# Nanobody variants against a Frigidibacter DUF982 protein

The target is a DUF982 domain-containing protein from Frigidibacter.

Target sequence: MADWIKAVRLADDHGGRGILSVRGPVQAEVLMSSDRWPGVEGQKMSEARRLNLFAITGLVADEVARNAFVAAAREGGLRIIES

Starting nanobody, numbered sequentially along the chain: QVQLVESGGGLVQAGASLRLSCAASGSLSTYKILMMGWYRQAPGKQRELVAAIPAEDDKTNYADSVKGRFTISRDRAKNMVYLQMNSLKPEDTAVYYCNFLIRRGDRIFTSWGQGTQVTVSS

The two are predicted to dock like this:
């Protein structure tokens, strides 16, 4: 299982948790399934969890899982930090 | 480590049914199973999803080509996963693989069986 070429960096402007850096589908699933997920849960999160599990099995391209994770983060109210 | 063994494959005529089984063994008590699935690979083709079921909910995922004909199910007590294949077509001919996604702490591992051949003659 390879990390994404470009990590997803997240800011929770309201939670004070600083910047989270997520480097691949394994870290994404661990974060989304834990109490540490700072965002609001929704339909995009459910889809992202499914696609990230499929990416770990090699069924889905890693970047498809990354895009789904970004959508889930935005749904949850998190800001994506470019570079 | 977790070992997966598939069984139930064979040669059948179009229209027949088969039930595939996947037995998981090994260090299962130290892992959390996240997802179980069946995949297949025909000669010269890439391995493709047939059916998958997450361990914590029953929202199954099926390839369009098998919807309505195949059913994934599980037996939690026996650590078994099944694929009921009805109305088999020659296009279903492939090696069928079982796959488990397994978590321990912050790590996720994938485990694959060695496969079972299903051949559907016209």
């Amino acid at each position: 299982m390879a990390d994404w070429i470009k990590a997803v960096r997240l800011a929770d402007d309201h939670g004070g948790r600083g910047i989270l850096s997520v480097r691949g589908p394994v870290q994404a699933e661990v974060l989304m399934s834990s109490d540490r997920w700072p965002g609001v849960e929704g339909q995009k999160m459910s889809e992202a969890r499914r696609l990230n599990l499929f990416a770990i099995t090699g069924l889905v391209a890693d970047e498809v899982a990354r895009n789904a994770f970004v959508a889930a983060a935005r749904e949850g109210g998190l800001r994506i930090i470019e570079s | 480590q977790v070992q997966l063994v598939e069984s139930g494959g064979g040669l059948v005529q179009a229209g027949a049914s088969l039930r595939l089984s996947c037995a998981a063994s090994g260090s299962l008590s130290t892992y959390k199973i996240l997802m179980m699935g069946w995949y297949r690979q025909a000669p010269g083709k890439q391995r493709e999803l047939v059916a998958a079921i997450p361990a914590e909910d029953d929202k199954t995922n099926y390839a369009d080509s098998v919807k309505g004909r195949f059913t994934i199910s599980r037996d939690r007590a026996k650590n078994m996963v099944y694929l009921q294949m009805n109305s088999l077509k020659p296009e279903d001919t492939a090696v069928y693989y079982c796959n488990f996604l397994i978590r321990r702490g912050d790590r996720i591992f994938t485990s694959w069986g060695q496969g079972t051949q299903v051949t559907v003659s016209s």

All structures are computed models of binder and target together, so every binding outcome is a prediction and not a measurement.

## Trial 1: A52L/L101S

A52L/L101S is predicted to diminish binding sharply relative to the starting design, which is the first reference. There, Ala52 in CDR2 rests against target Phe54, and Leu101 in CDR3 covers target Leu53, Ile56 and Thr57, all on one helix. The variant cannot be docked reliably. Serine probably leaves this largely nonpolar patch uncovered, although the added bulk at position 52 may also contribute. Neither swap is kept.

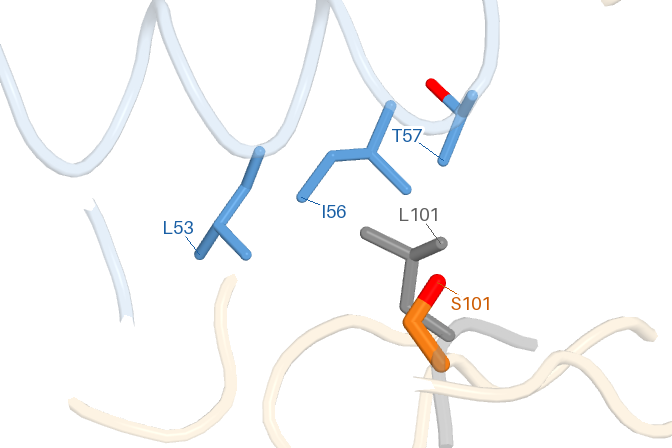
L101S beside target Leu53, Ile56 and Thr57, with the old side chain gray, the new one orange and target residues blue. These views use one predicted model apiece and draw its polar contacts as dashes; the text counts only contacts that most of the models share.

## Trial 2: A52L/I108L

A52L/I108L is expected to hurt binding. Binder Leu52 meets target Thr57 and Leu59 instead of Phe54. In CDR3, Ile108 lies against target Val26, Glu29 and Ile56, whereas Leu108 retains only Val26.

Elsewhere, binder Pro54 and Lys59 gain contacts with target Phe54 and Arg50, respectively. However, binder Tyr39 loses target Leu59, Leu101 loses target Leu53 and Thr57, and Lys32 approaches the similarly charged target Arg49. These scattered changes suggest that the nanobody shifts into a poorer fit. The reference is unchanged.

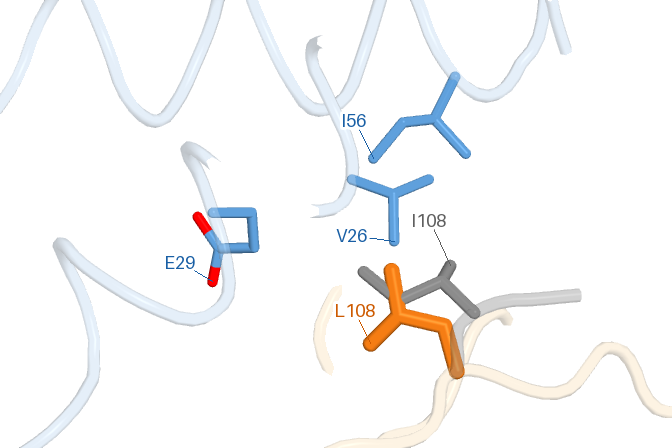
I108L with target Val26, Glu29 and Ile56.

## Trial 3: M35G/N61G/I108Q

The prediction for M35G/N61G/I108Q is strongly deleterious. In the reference, Met35 in CDR1 contacts target Leu53 and Phe54, and Asn61 in CDR2 also borders Phe54. The glycines remove both side chains, while Gln108 brings a polar amide to the spot beside target Val26 and Ile56. No dependable complex emerges. Lost hydrophobic contact is a plausible cause, but the three swaps cannot be separated, and all are dropped.

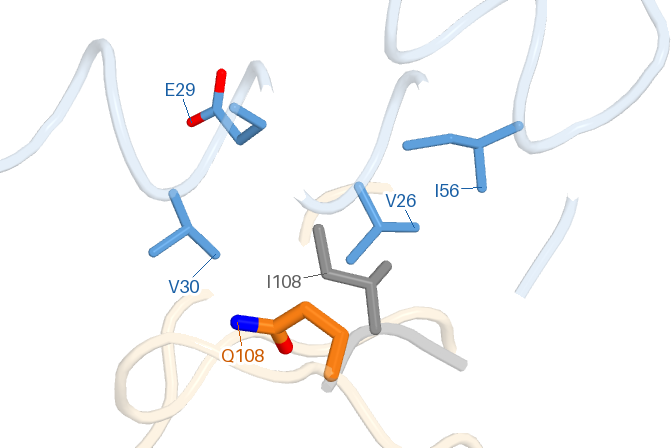
I108Q among target Val26, Glu29, Val30 and Ile56.

## Trial 4: L34F

L34F is predicted to be damaging. Leu34 in CDR1 only grazes target Leu53, and with phenylalanine there the binder's placement becomes uncertain. So light a contact does little to explain the result. The rigid ring may crowd the interface or disturb the loop. Leu34 stays.

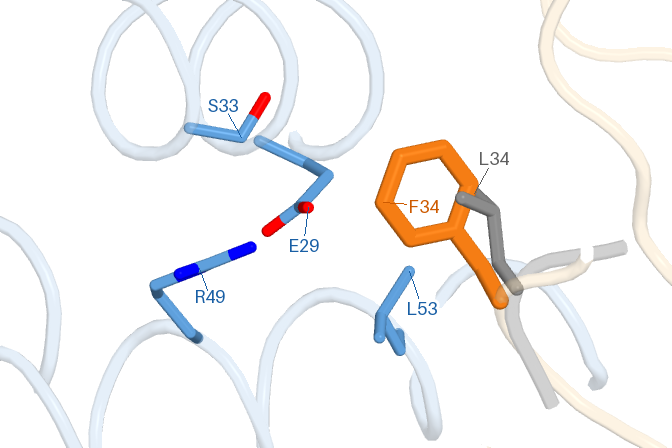
L34F near target Glu29, Ser33, Arg49 and Leu53.

## Trial 5: D106S/I108L

D106S/I108L is predicted to diminish binding. Asp106 in CDR3 has only marginal contact with target Val26, Val30 and Arg36, while Ile108 is more firmly engaged. The variant yields no trustworthy arrangement to compare. Leucine at position 108 has now appeared in two unfavorable pairs, which may reflect a preference for branching close to the backbone, though neither pair isolates it. Both swaps are discarded.

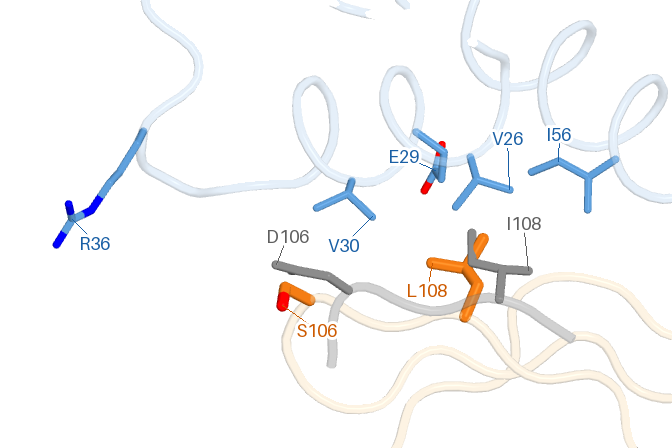
I108L and D106S with target Val26, Glu29, Val30, Arg36 and Ile56.

## Trial 6: L101F

On its own, L101F is expected to hurt binding. Phenylalanine preserves the nonpolar character that binder Leu101 offers to target Leu53, Ile56 and Thr57, yet the modeled complex becomes unreliable. Together with the serine variant in trial 1, this suggests that the site needs a medium-sized aliphatic side chain. The reference keeps Leu101.

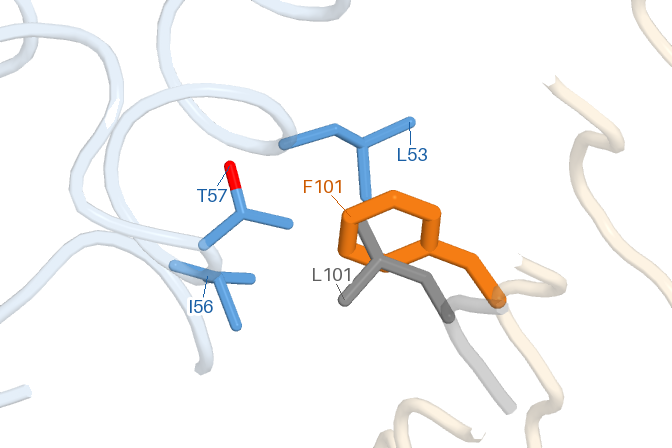
L101F facing target Leu53, Ile56 and Thr57.

## Trial 7: M35W

M35W is predicted to be deleterious. The slender, flexible chain of binder Met35 fits against target Leu53 and Phe54, whereas the tryptophan variant has no well-defined position on the target. A rigid double ring is probably too large for this space. Met35 is retained.

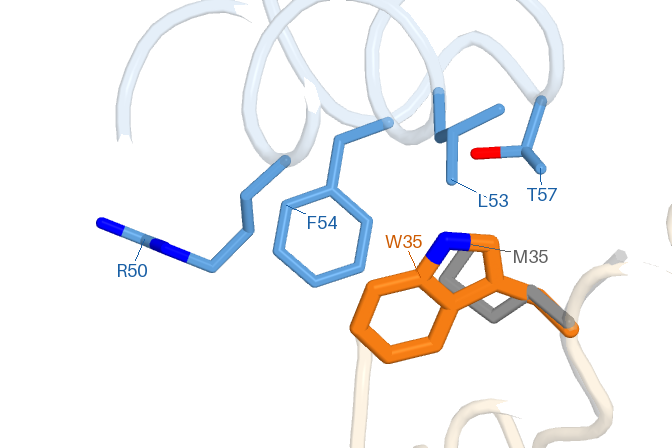
M35W, with the variant superimposed on the earlier design's pose, beside target Arg50, Leu53, Phe54 and Thr57.

## Trial 8: E56R/K59V

E56R/K59V is predicted to boost binding. Neither Glu56 nor Lys59, both in CDR2, makes a lasting contact in the reference. Arg56 forms a salt bridge with Glu41 in a target loop and lies along target Arg49, despite their shared positive charge. Val59 settles against target Arg50, whose long hydrocarbon stem can accommodate a nonpolar neighbor.

Binder Pro54 also gains target Phe54, and Asn61 gains target Leu59. Framework Tyr39 trades its Leu59 contact for a hydrogen bond to the backbone of target Thr57. The new salt bridge and the removal of a positive charge near Arg50 are both plausible contributors. The pair is carried forward as the new reference.

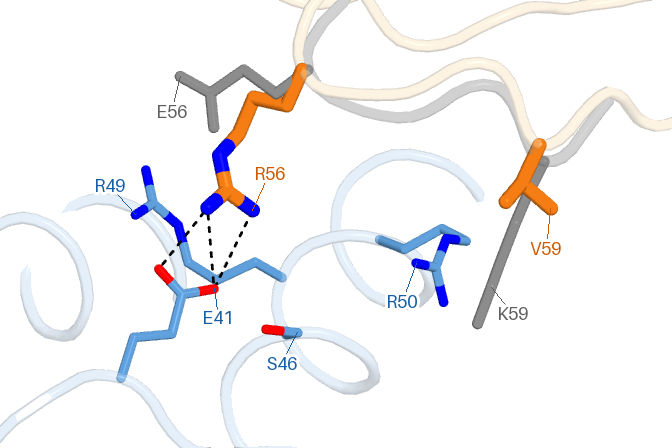
E56R and K59V, with the old binder superimposed on the new pose, near target Glu41, Ser46, Arg49 and Arg50.

## Trial 9: R103Q

R103Q is predicted to be neutral. Arg103 in CDR3 leans on target Val30 and hydrogen-bonds to target Ser33, while the shorter, uncharged Gln103 merely brushes Ser33. The arginine's contacts therefore seem to provide little net benefit. With no gain, the swap is not adopted here.

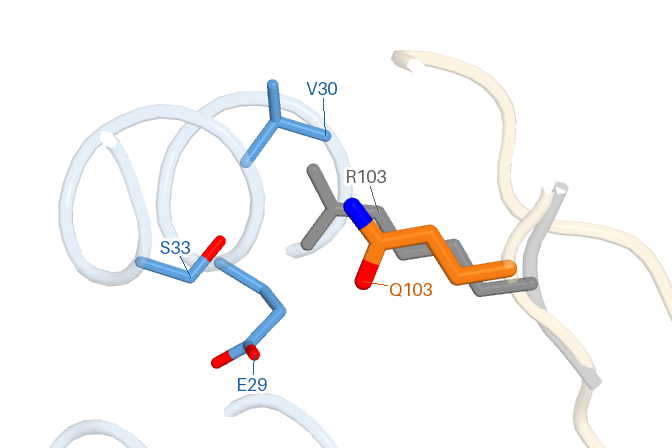
R103Q beside target Glu29, Val30 and Ser33.

## Trial 10: M35I/T110D

M35I/T110D is expected to hurt binding. Binder Ile35 reaches the same target residues as Met35 now does: Leu53, Phe54 and Thr57. Position 110 in CDR3 makes no persistent contact as either threonine or aspartate. Framework Leu49 gains target Thr57, while Tyr39 loses its hydrogen bond to that residue's backbone. These small changes do not clearly explain the outcome or show which swap is responsible. The reference stands.

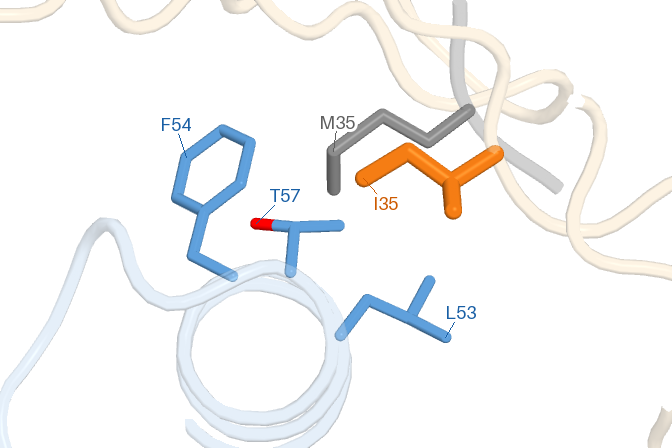
M35I against target Leu53, Phe54 and Thr57.

## Trial 11: P54L/D106S/I108V

P54L/D106S/I108V is predicted to be advantageous. In CDR2, Pro54 touches only target Phe54, but Leu54 spans target Arg50, Leu53 and Phe54. CDR3 meanwhile gives up some contact. Ser106 only skims target Val30, against which Asp106 rests, and Val108 keeps target Val26 but loses Glu29.

Binder Ala52 and Val59 both gain target Phe54, and framework Leu49 gains target Thr57. The Tyr39 hydrogen bond disappears, so it is evidently dispensable. Fuller burial of target Phe54 is a reasonable explanation, although no swap is tested alone. All three enter the reference.

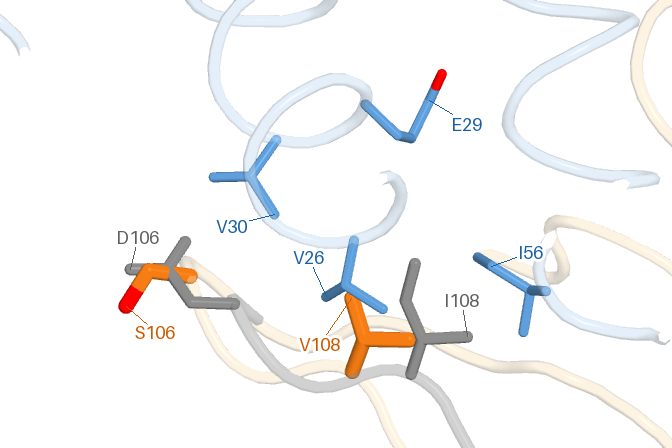
I108V and D106S with target Val26, Glu29, Val30 and Ile56.

## Trial 12: L54I/R56I/R103G

L54I/R56I/R103G is predicted to be severely damaging. Isoleucine reshapes the binder side chain that spans target Arg50, Leu53 and Phe54, and Ile56 cannot form the salt bridge to target Glu41. Gly103 removes the side chain that reaches target Val30 and Ser33. The variant cannot be positioned with confidence. Since Arg103 was replaceable in trial 9, the CDR2 swaps are the likelier causes, though glycine could also loosen CDR3. None is kept.

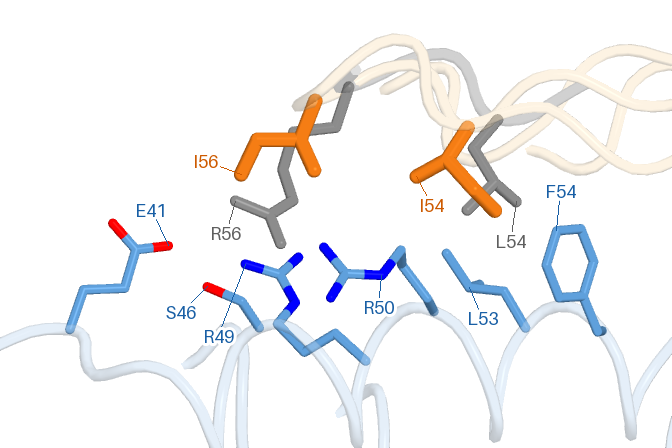
L54I and R56I near target Glu41, Ser46, Arg49, Arg50, Leu53 and Phe54.

## Trial 13: R103Q

In the current reference, R103Q is predicted to be beneficial. Binder Arg103 again contacts target Val30 and hydrogen-bonds to Ser33, whereas Gln103 only lightly touches both. These contacts do not explain the gain. The same swap was neutral in trial 9, so its value appears to depend on the intervening changes at positions 54, 106 and 108. Gln103 joins the reference.

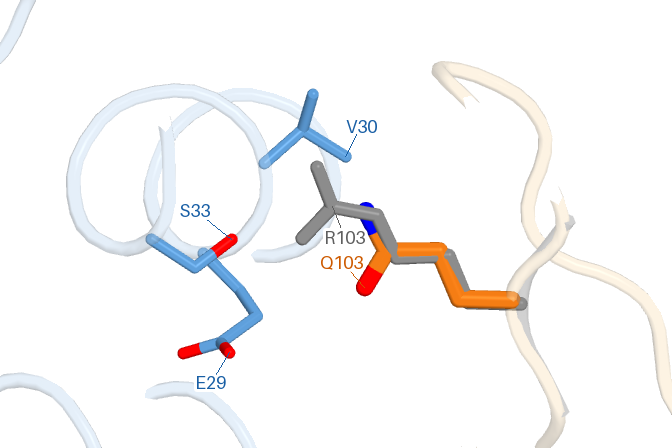
R103Q with target Glu29, Val30 and Ser33.

## Trial 14: R56Q/V108I

R56Q/V108I is expected to hurt binding greatly. Binder Gln56 loses the salt bridge to target Glu41 and keeps only a glancing contact with target Arg49. Binder Ile108 extends from target Val26 to Glu29 and Val30, but the broader contact does not rescue the variant. Loss of the charge pair is the likelier cause, consistent with trials 8 and 12, although position 56 never changes alone. Arg56 and Val108 remain.

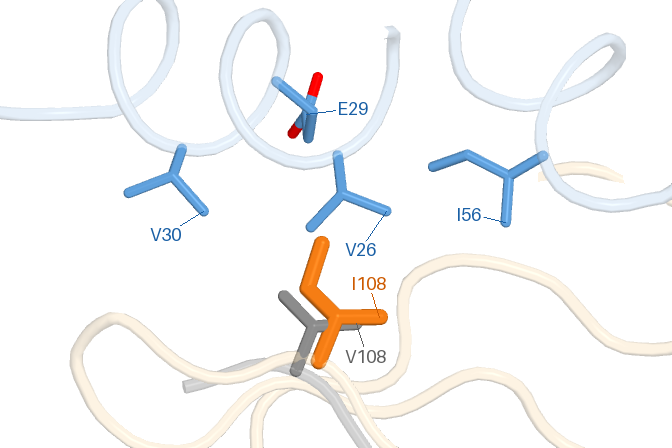
V108I beside target Val26, Glu29, Val30 and Ile56.

## Trial 15: L54M

L54M is predicted to diminish binding markedly. Binder Met54 still contacts target Arg50 and Phe54 but misses Leu53, and binder Ala52 loses its contact with Phe54. Because this is a single swap between nonpolar residues of similar size, it points to shape: leucine's forked tip probably fills the site better than an unbranched chain. Leu54 is retained.

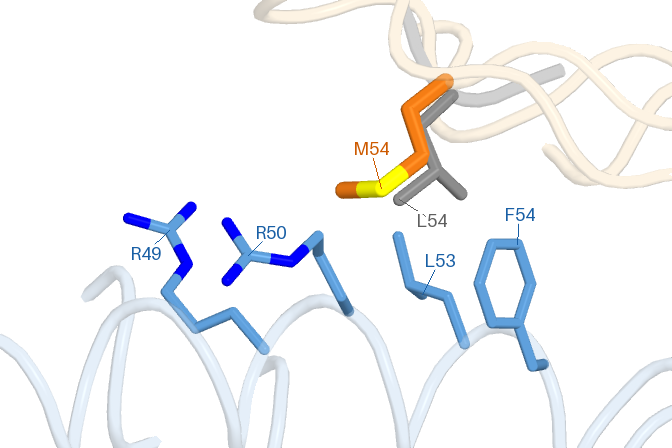
L54M among target Arg49, Arg50, Leu53 and Phe54.

## Trial 16: L54Y

The predicted effect of L54Y is strongly deleterious. Binder Leu54 nestles among target Arg50, Leu53 and Phe54, whereas the tyrosine variant gives no credible docking. Its hydroxyl-bearing ring is probably too large for a site that accepts proline and favors leucine. The reference is unchanged.

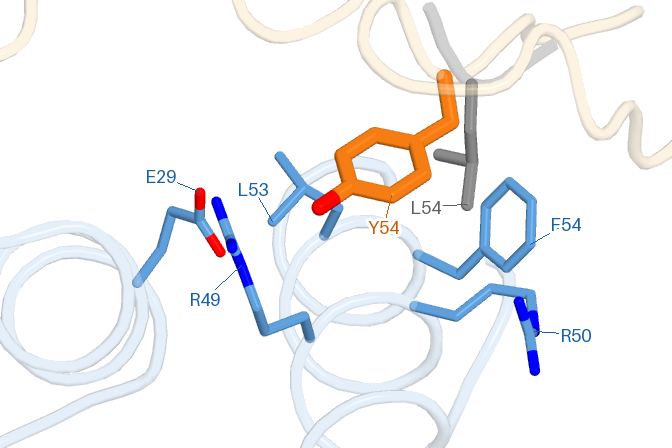
L54Y near target Glu29, Arg49, Arg50, Leu53 and Phe54.

## Final design

The best design is the reference from trial 13, which carries P54L/E56R/K59V/R103Q/D106S/I108V. It is predicted to bind far better than the starting nanobody, and its interface is modeled with moderate confidence.

Final sequence: QVQLVESGGGLVQAGASLRLSCAASGSLSTYKILMMGWYRQAPGKQRELVAAILARDDVTNYADSVKGRFTISRDRAKNMVYLQMNSLKPEDTAVYYCNFLIQRGSRVFTSWGQGTQVTVSS

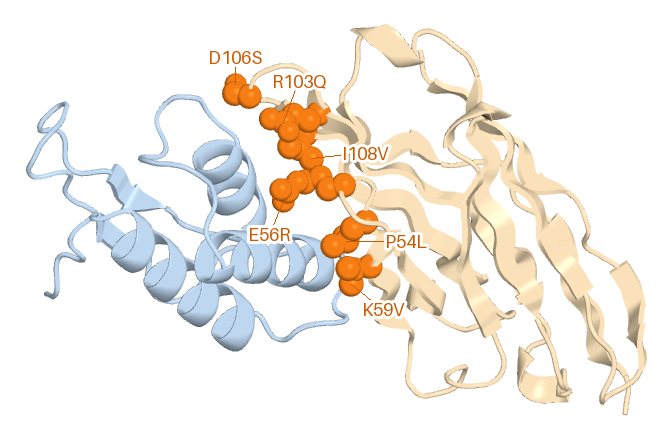
The whole final complex, with the target pale blue, the binder pale orange and side chains that differ from the start shown as orange spheres.

## What the predictions favor

The predictions favor close coverage of the target helix bearing Leu53, Phe54, Ile56 and Thr57, mainly by small and medium nonpolar side chains. Binder Met35, Ala52, Leu54, Val59 and Asn61 surround target Phe54. Binder Leu34 contacts Leu53, Leu101 covers Ile56, and framework Leu49 reaches Thr57 and Leu59. The evidence for a specific shape is strongest at binder position 54, where leucine is clearly preferred to methionine or tyrosine.

At the charged edge, the models favor arginine at binder position 56, paired with target Glu41, even though it and binder Lys32 lie near target Arg49. Target Arg50 is met by a salt bridge from binder Asp57, a position not varied here, and by nonpolar contact from Leu54 and Val59.

Along the target helix bearing Val26, Val30 and Ser33, light contact appears sufficient. Binder Gln103 matches or improves on arginine, while Ser106 and Val108 are supported only in combination with Leu54.

The changes to avoid are aromatic rings at binder positions 34, 35, 54 and 101, each predicted to hurt on its own. Combined swaps also argue, less directly, against removing Arg56, enlarging Ala52, or replacing the central nonpolar side chains with glycine or serine.